User: The target is a RapZ C-terminal domain-containing protein: MLKPMTPHHTASAKVVVRSIGTRHPDAIGLLRSGLYFDLGHLRNPHADRIMRYKTGLSEDVRAHVLSTPGATHLAVQIAEAAKAQLYSFANRNQDPVTVTLACSGGRHRSVVMAEQVAEYLDIDDVPAAVEHLHIHASVIE

The starting design is a 79-residue minibinder: MSDIAFLAYRPDTDDDGLYERDVPAADLELIRDEGDSRIYRARLPDGSSQLVRVFGVIDPDDGEFVPTALQILPEAELQ

Predicted starting complex, target first:
């Protein structure tokens, strides 16, 4: 039985999964450490007139992104990379690992995938927190 | 394999932090086939290179490897 889609181990997290939008000016500082994945090749809900006004926390945006062939397997691969980093010999103190997932706007693809990665980590009993840094930010012109 | 494009932070090479990298397929050197992903060395126009892990799926209609995401890797990843 799978847990709900909302991953919440904030106080003791071993992995922090961050969603960002690369078009936002503060994105540079968010890439300073950890693992970084560019998700620009996933199907983009922004082209849909209704989904563009929603976020990746809505069910229809989630379904649209996850219908991209390979998207759910990608989320597994990202979770496995995070665990490999967390448990690596170089990280013997098990300091928390940051995983940064990027799309252009930071409202759809990266949000959906961050929630999915955190869900897979939670299923494996790896405490994970999710941070959606640009989910409500305006696109900078 | 088709061309790839990605946005990456390279603090040693960029004052504004993020550059779009358009890399033609001819400038991708396959380093390792991991099955579900492939590691390439991407030759950039400025003569430098960038290691990338490309995730993807096989298109059932034509057998083409279709990228779904890229992970930006440090060169030390291979050693």
């Amino acid at each position: 039985m799978l847990k709900p889609m909302t991953p919440h181990h904030t106080a003791s997290a071993k992995v922090v999964v961050r969603s960002i939008g690369t078009r936002h000016p503060d994105a540079i500082g968010l890439l300073r450490s950890g693992l970084y994945f560019d998700l620009g090749h996933l199907r983009n809900p922004h082209a849909d007139r209704i989904m563009r006004y929603k976020t990746g926390l809505s069910e229809d945006v989630r379904a649209h992104v996850l219908s991209t062939p390979g998207a759910t397997h990608l989320a597994v691969q990202i979770a496995e990379a995070a665990k490999a980093q967390l448990y690596s010999f170089a990280n013997r103190n098990q300091d928390p690992v940051t995983v940064t997932l990027a799309c252009s706007g930071g409202r759809h693809r990266s949000v959906v995938m961050a929630e999915q990665v955190a869900e897979y980590l939670d299923i494996d009993d790896v405490p994970a927190a999710v941070e959606h840094l640009h989910i409500h930010a305006s696109v900078i012109e | 394999m088709s061309d790839i494009a990605f946005l990456a932070y390279r603090p040693d090479t960029d004052d504004d932090g993020l550059y779009e990298r358009d890399v033609p397929a001819a400038d991708l050197e396959l380093i390792r086939d991991e099955g579900d992903s492939r590691i390439y060395r991407a030759r950039l126009p400025d003569g430098s290179s960038q290691l990338v892990r490309v995730f993807g799926v096989i298109d059932p209609d034509d057998g083409e490897f279709v990228p779904t995401a890229l992970q930006i890797l440090p060169e030390a990843e291979l050693q």

Where is the site?

Expert: It centers on a target strand, Leu35 to Asp38. Around it lie helical residues, including Ile28, Leu31, Arg32, Leu74 and Gln77, and loop residues such as Thr22 and His41. All structures and binding effects here are computed, not measured.

User: The first step is L70Y, in the binder's sixth strand. How does it do?

Expert: It ranks lower than the start, so Leu70 stays. Neither design can be placed reliably on the target, leaving no contacts to explain the difference.

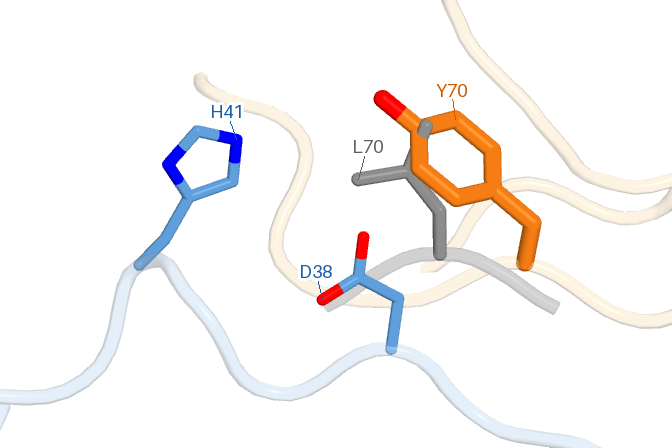
L70Y near target Asp38 and His41, with the old side chain gray, the new one orange and target residues blue. Throughout, dashed lines are the polar contacts of just the one model drawn; a bond that most other predictions lack is treated as absent in the text.

User: What about Y9P, in a loop?

Expert: This mutation is predicted to bind better and is carried forward. The binder now has a well-defined pose, with Pro9 against target Arg32. Proline restricts the backbone, so it may steady the loop.

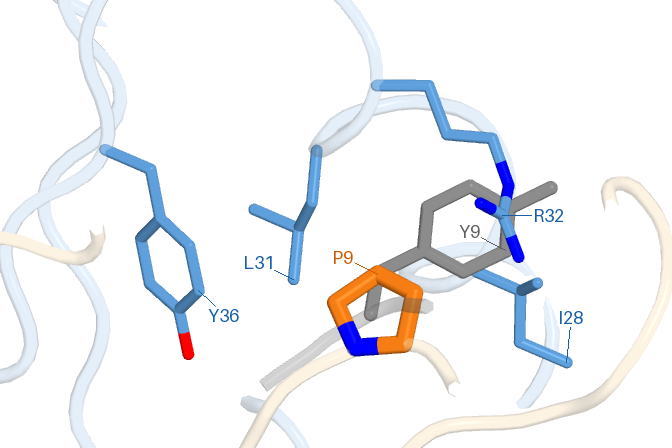
Y9P with target Ile28, Leu31, Arg32 and Tyr36.

User: And L18S together with F55H?

Expert: The pair ranks far lower than the best design so far. Binder Leu18, in a loop, rests on target Thr22 and Leu31, while Phe55, in the fifth strand, meets target Phe37, Leu74 and Gln77. The polar replacements give no dependable pose, plausibly through lost hydrophobic packing, though neither can be blamed alone.

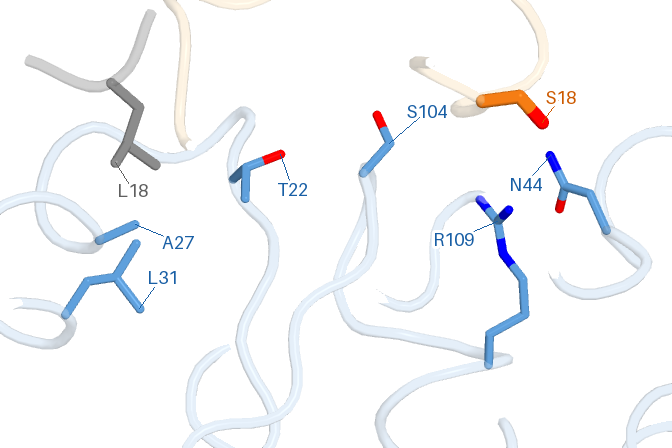
L18S laid onto the earlier pose, near target Thr22, Ala27 and Leu31.

User: What does L70I do?

Expert: Predicted affinity is far higher, and Ile70 joins Pro9 in the best design so far. Like leucine, it forms a backbone-to-backbone hydrogen bond with target Asp38 and leans on target His41. The unchanged contacts don't explain the gain, but isoleucine's beta branching may favor the strand shape this pairing needs.

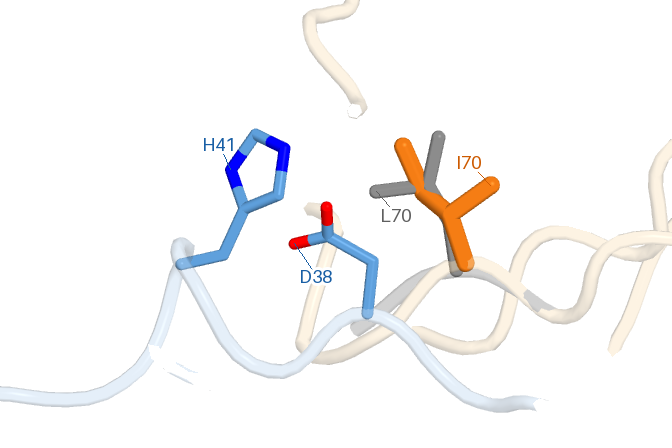
L70I beside target Asp38 and His41.

User: How about D16N with Q71E?

Expert: They are computed to be strongly unfavorable. Binder Asp16, in a loop, forms a salt bridge with target Arg32, and Gln71, in the sixth strand, touches target Phe37. The variant's placement is uncertain. Removing one negative charge, adding another, or both could be responsible.

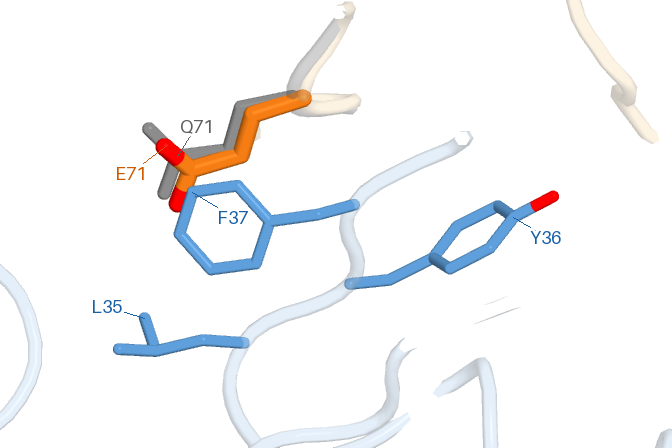
Q71E overlaid on the earlier pose, with target Leu35, Tyr36 and Phe37.

User: And F6N, in the first strand?

Expert: It is expected to reduce affinity sharply. Binder Phe6 lies against target Asp38, whereas with asparagine no convincing complex emerges. A small amide probably cannot replace the ring's broad packing surface.

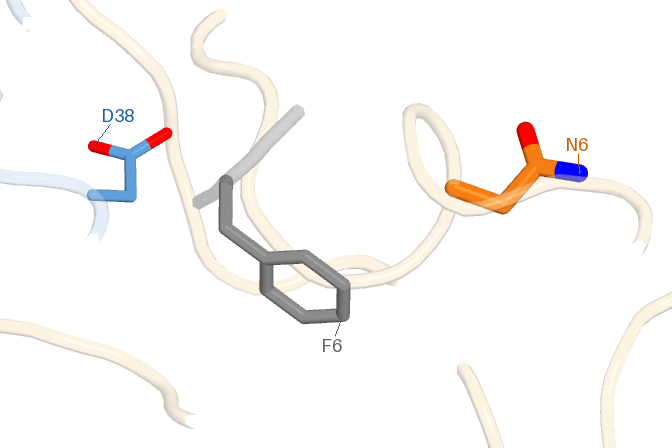
F6N on the earlier pose, beside target Asp38.

User: What happens with I70M?

Expert: It ranks far lower. Isoleucine's contacts with target Asp38 and His41 give way to an unsettled pose. Methionine is also hydrophobic, but flexible and unbranched, suggesting that shape matters here.

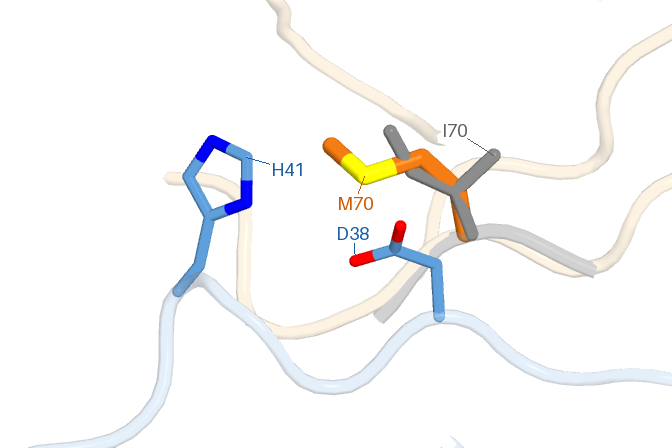
I70M near target Asp38 and His41.

User: How does Q71I fare?

Expert: It is predicted to bind much worse. Glutamine contacts target Phe37, while the isoleucine variant has no reliable placement. Beta branching apparently does not suit every position along this strand.

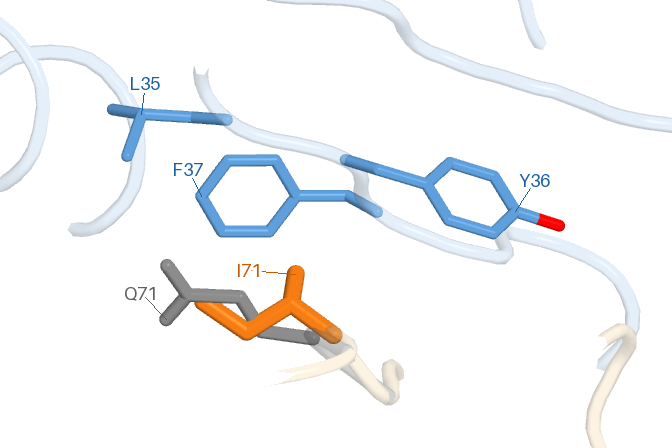
Q71I set on the earlier pose, facing target Leu35, Tyr36 and Phe37.

User: And Q71R?

Expert: Predicted affinity is much lower, so Gln71 stays. The pose that brings it against target Phe37 again becomes uncertain. A long, charged side chain may fit poorly on this largely nonpolar patch.

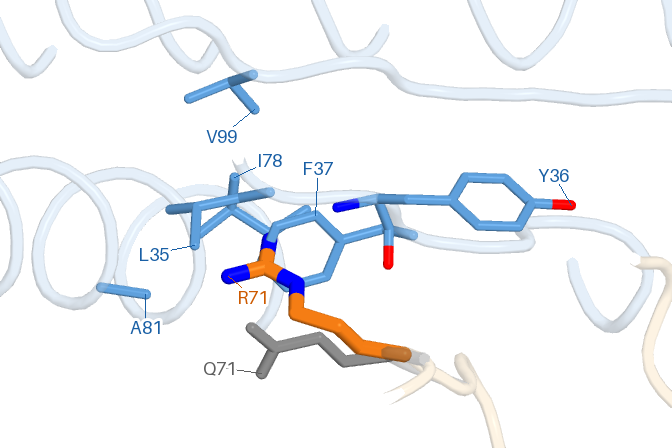
Q71R on the earlier pose, among target Leu35, Phe37, Ile78, Ala81 and Val99.

User: What about F6H?

Expert: It is computed to be highly unfavorable. Phenylalanine covers target Asp38, but histidine yields no trustworthy pose. An aromatic ring seems insufficient when it is smaller and more polar.

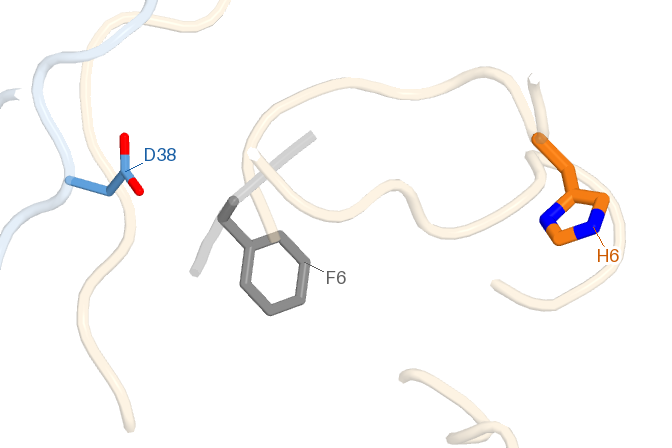
F6H overlaid on the earlier pose, next to target Asp38.

User: Suppose A69G and I70K come together?

Expert: That design ranks far lower, with its position on the target unresolved. Beforehand, binder Ala69 touches target Leu74, and Ile70 engages target Asp38 and His41. Glycine may loosen the sixth strand, and lysine trades branching for charge, but this step cannot separate their effects.

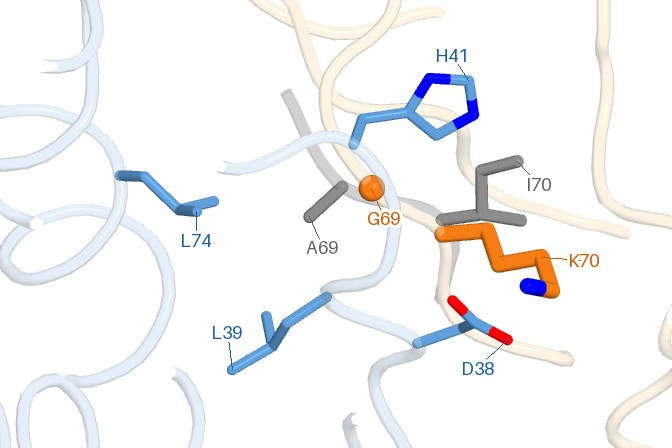
A69G and I70K on the earlier pose, with target Asp38, Leu39, His41 and Leu74.

User: And F55M with I70F?

Expert: The pair is expected to reduce affinity greatly. Binder Met55 still meets target Phe37, Leu74 and Gln77, and Phe70 keeps the contacts with target Asp38 and His41. Elsewhere, binder Val57 gains target Gly70, while binder Phe6 loses target Asp38. Keeping the same neighbors evidently need not mean fitting them as well.

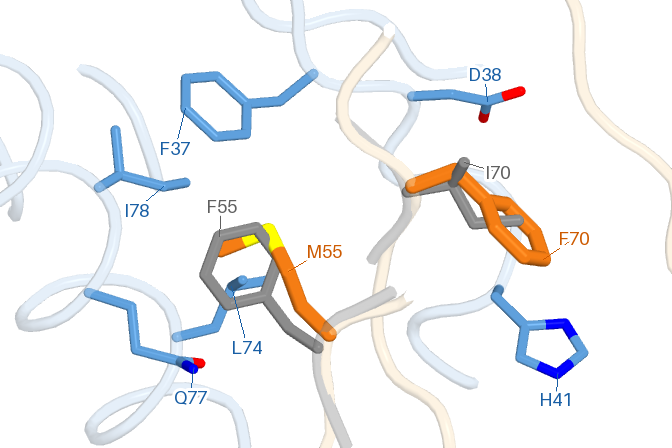
F55M and I70F with target Phe37, Asp38, His41, Leu74 and Gln77.

User: What does F6L do?

Expert: It is predicted to bind far worse. Unlike phenylalanine on target Asp38, Leu6 finds no lasting contact. Binder Leu7 also loses its backbone hydrogen bonds to target Tyr36 and Asp38, and binder Asp16 its salt bridge to target Arg32. The phenyl ring may help hold the first strand in place.

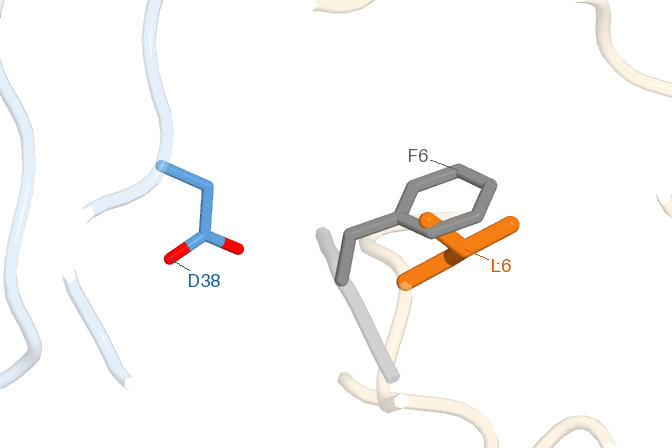
F6L beside target Asp38.

User: How about L18K?

Expert: Predicted affinity is far lower. Leucine nestles among target Thr22, Ile28 and Leu31, whereas lysine makes no consistent contact and the binder shifts. Binder Leu7 and Pro9 gain packing against target Asp38 and Leu31, respectively, but the salt bridge to target Arg32 goes, as does binder Asp36's backbone hydrogen bond to target Gln77. This greasy patch probably accommodates charge poorly.

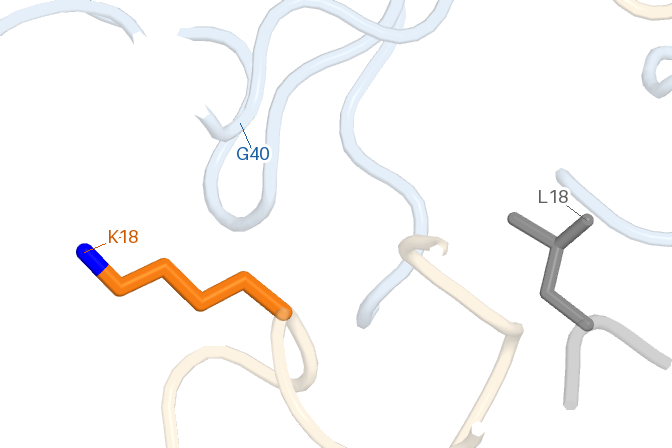
L18K near target Gly40, with the old binder laid onto the new pose.

User: And R10Y plus F55N?

Expert: Together they rank much lower and leave the pose in doubt. Binder Arg10, in a loop, only grazes target Arg32, while Phe55 sits against target Phe37, Leu74 and Gln77. Losing that ring is a plausible cause, though it is not isolated.

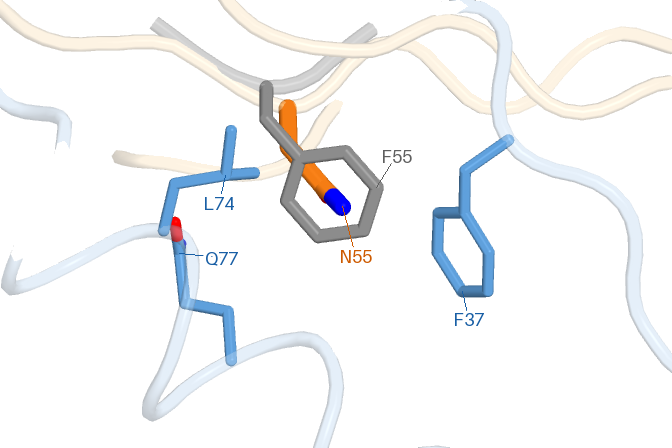
F55N on the earlier pose, with target Phe37, Leu74 and Gln77.

User: What about I72V, in the sixth strand?

Expert: Predicted affinity is about the same, and Ile72 is retained. Both residues pair backbones with target Tyr36 and pack against it, so isoleucine's extra carbon appears to add little.

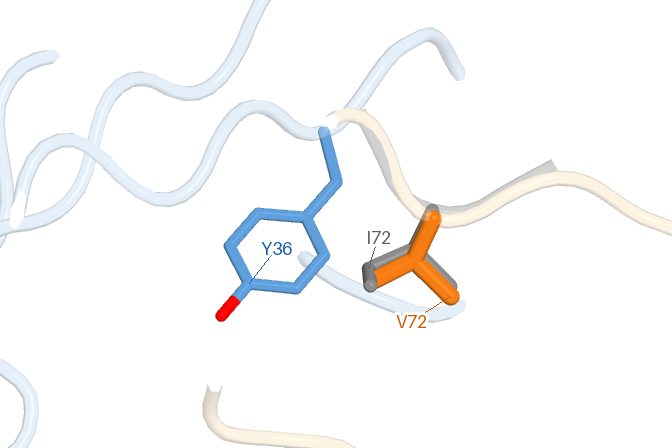
I72V beside target Tyr36.

User: How do A5R and L7V fare, in the first strand?

Expert: They are expected to enhance affinity greatly, and both enter the best design so far. Where Ala5 just brushes target His41, Arg5 makes a backbone hydrogen bond to it. Val7 preserves leucine's packing on target Thr22 and backbone hydrogen bonds to target Tyr36 and Asp38, and binder Leu18 now also reaches target Ala27. The new bond, valine's strand preference, or both may contribute.

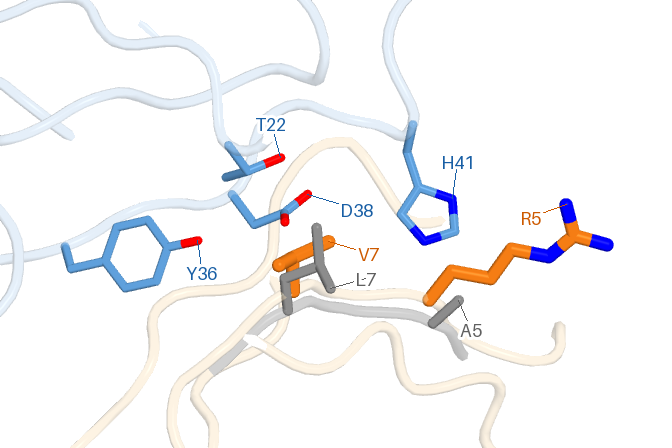
A5R and L7V with target Thr22, Tyr36, Asp38 and His41.

User: And Q71L?

Expert: It ranks lower. Leucine touches target Leu35 and Tyr36 as well as glutamine's partner, Phe37, so the contacts don't account for the drop.

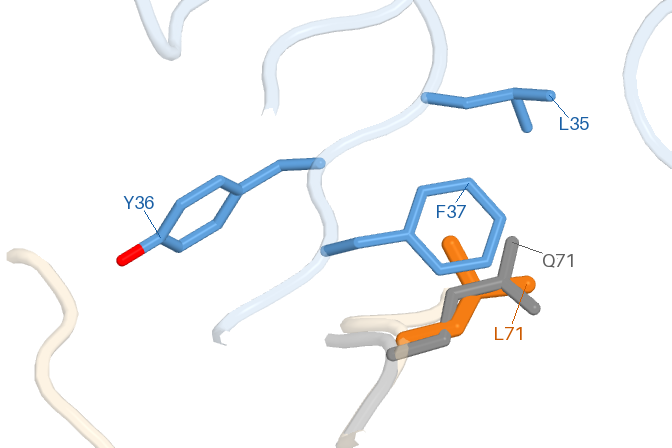
Q71L against target Leu35, Tyr36 and Phe37.

User: What happens with A69H?

Expert: It is computed to be very unfavorable. Alanine's methyl group tucks against target Leu74, while the histidine variant has no clear pose. The ring is probably too bulky for that space.

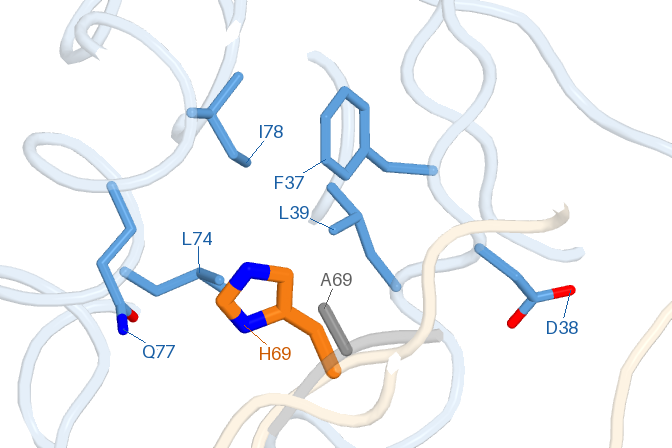
A69H on the earlier pose, near target Phe37, Leu39, Leu74 and Ile78.

User: Which design is best overall?

Expert: The one carrying A5R, L7V, Y9P and L70I, which is predicted to bind far better than the start and has a confidently modelled interface: MSDIRFVAPRPDTDDDGLYERDVPAADLELIRDEGDSRIYRARLPDGSSQLVRVFGVIDPDDGEFVPTAIQILPEAELQ

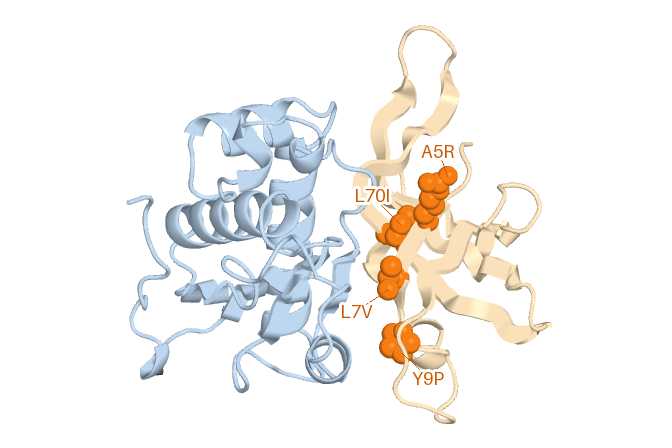
The whole final complex, with the target pale blue, the binder pale orange and side chains that differ from the start as orange spheres.

User: So what does this target want from a binder?

Expert: The predictions favor backbone hydrogen bonds to target Tyr36 and Asp38 from beta-branched binder residues: isoleucine at 70, isoleucine or valine at 72, and valine at 7, assessed only alongside Arg5. Around these they favor binder Phe6 over target Asp38, Pro9 and Leu18 against the helix bearing target Ile28, Phe55 and a small Ala69 by target Leu74, and Gln71 on target Phe37. Binder Asp36 adds hydrogen bonds to target His73 and Gln77.

On the binder, they disfavor smaller side chains at 6, lysine at 18, bulk at 69, methionine or tyrosine at 70, and every replacement tried at 71. Replacing Phe55 also looks risky, although that evidence comes only from paired mutations.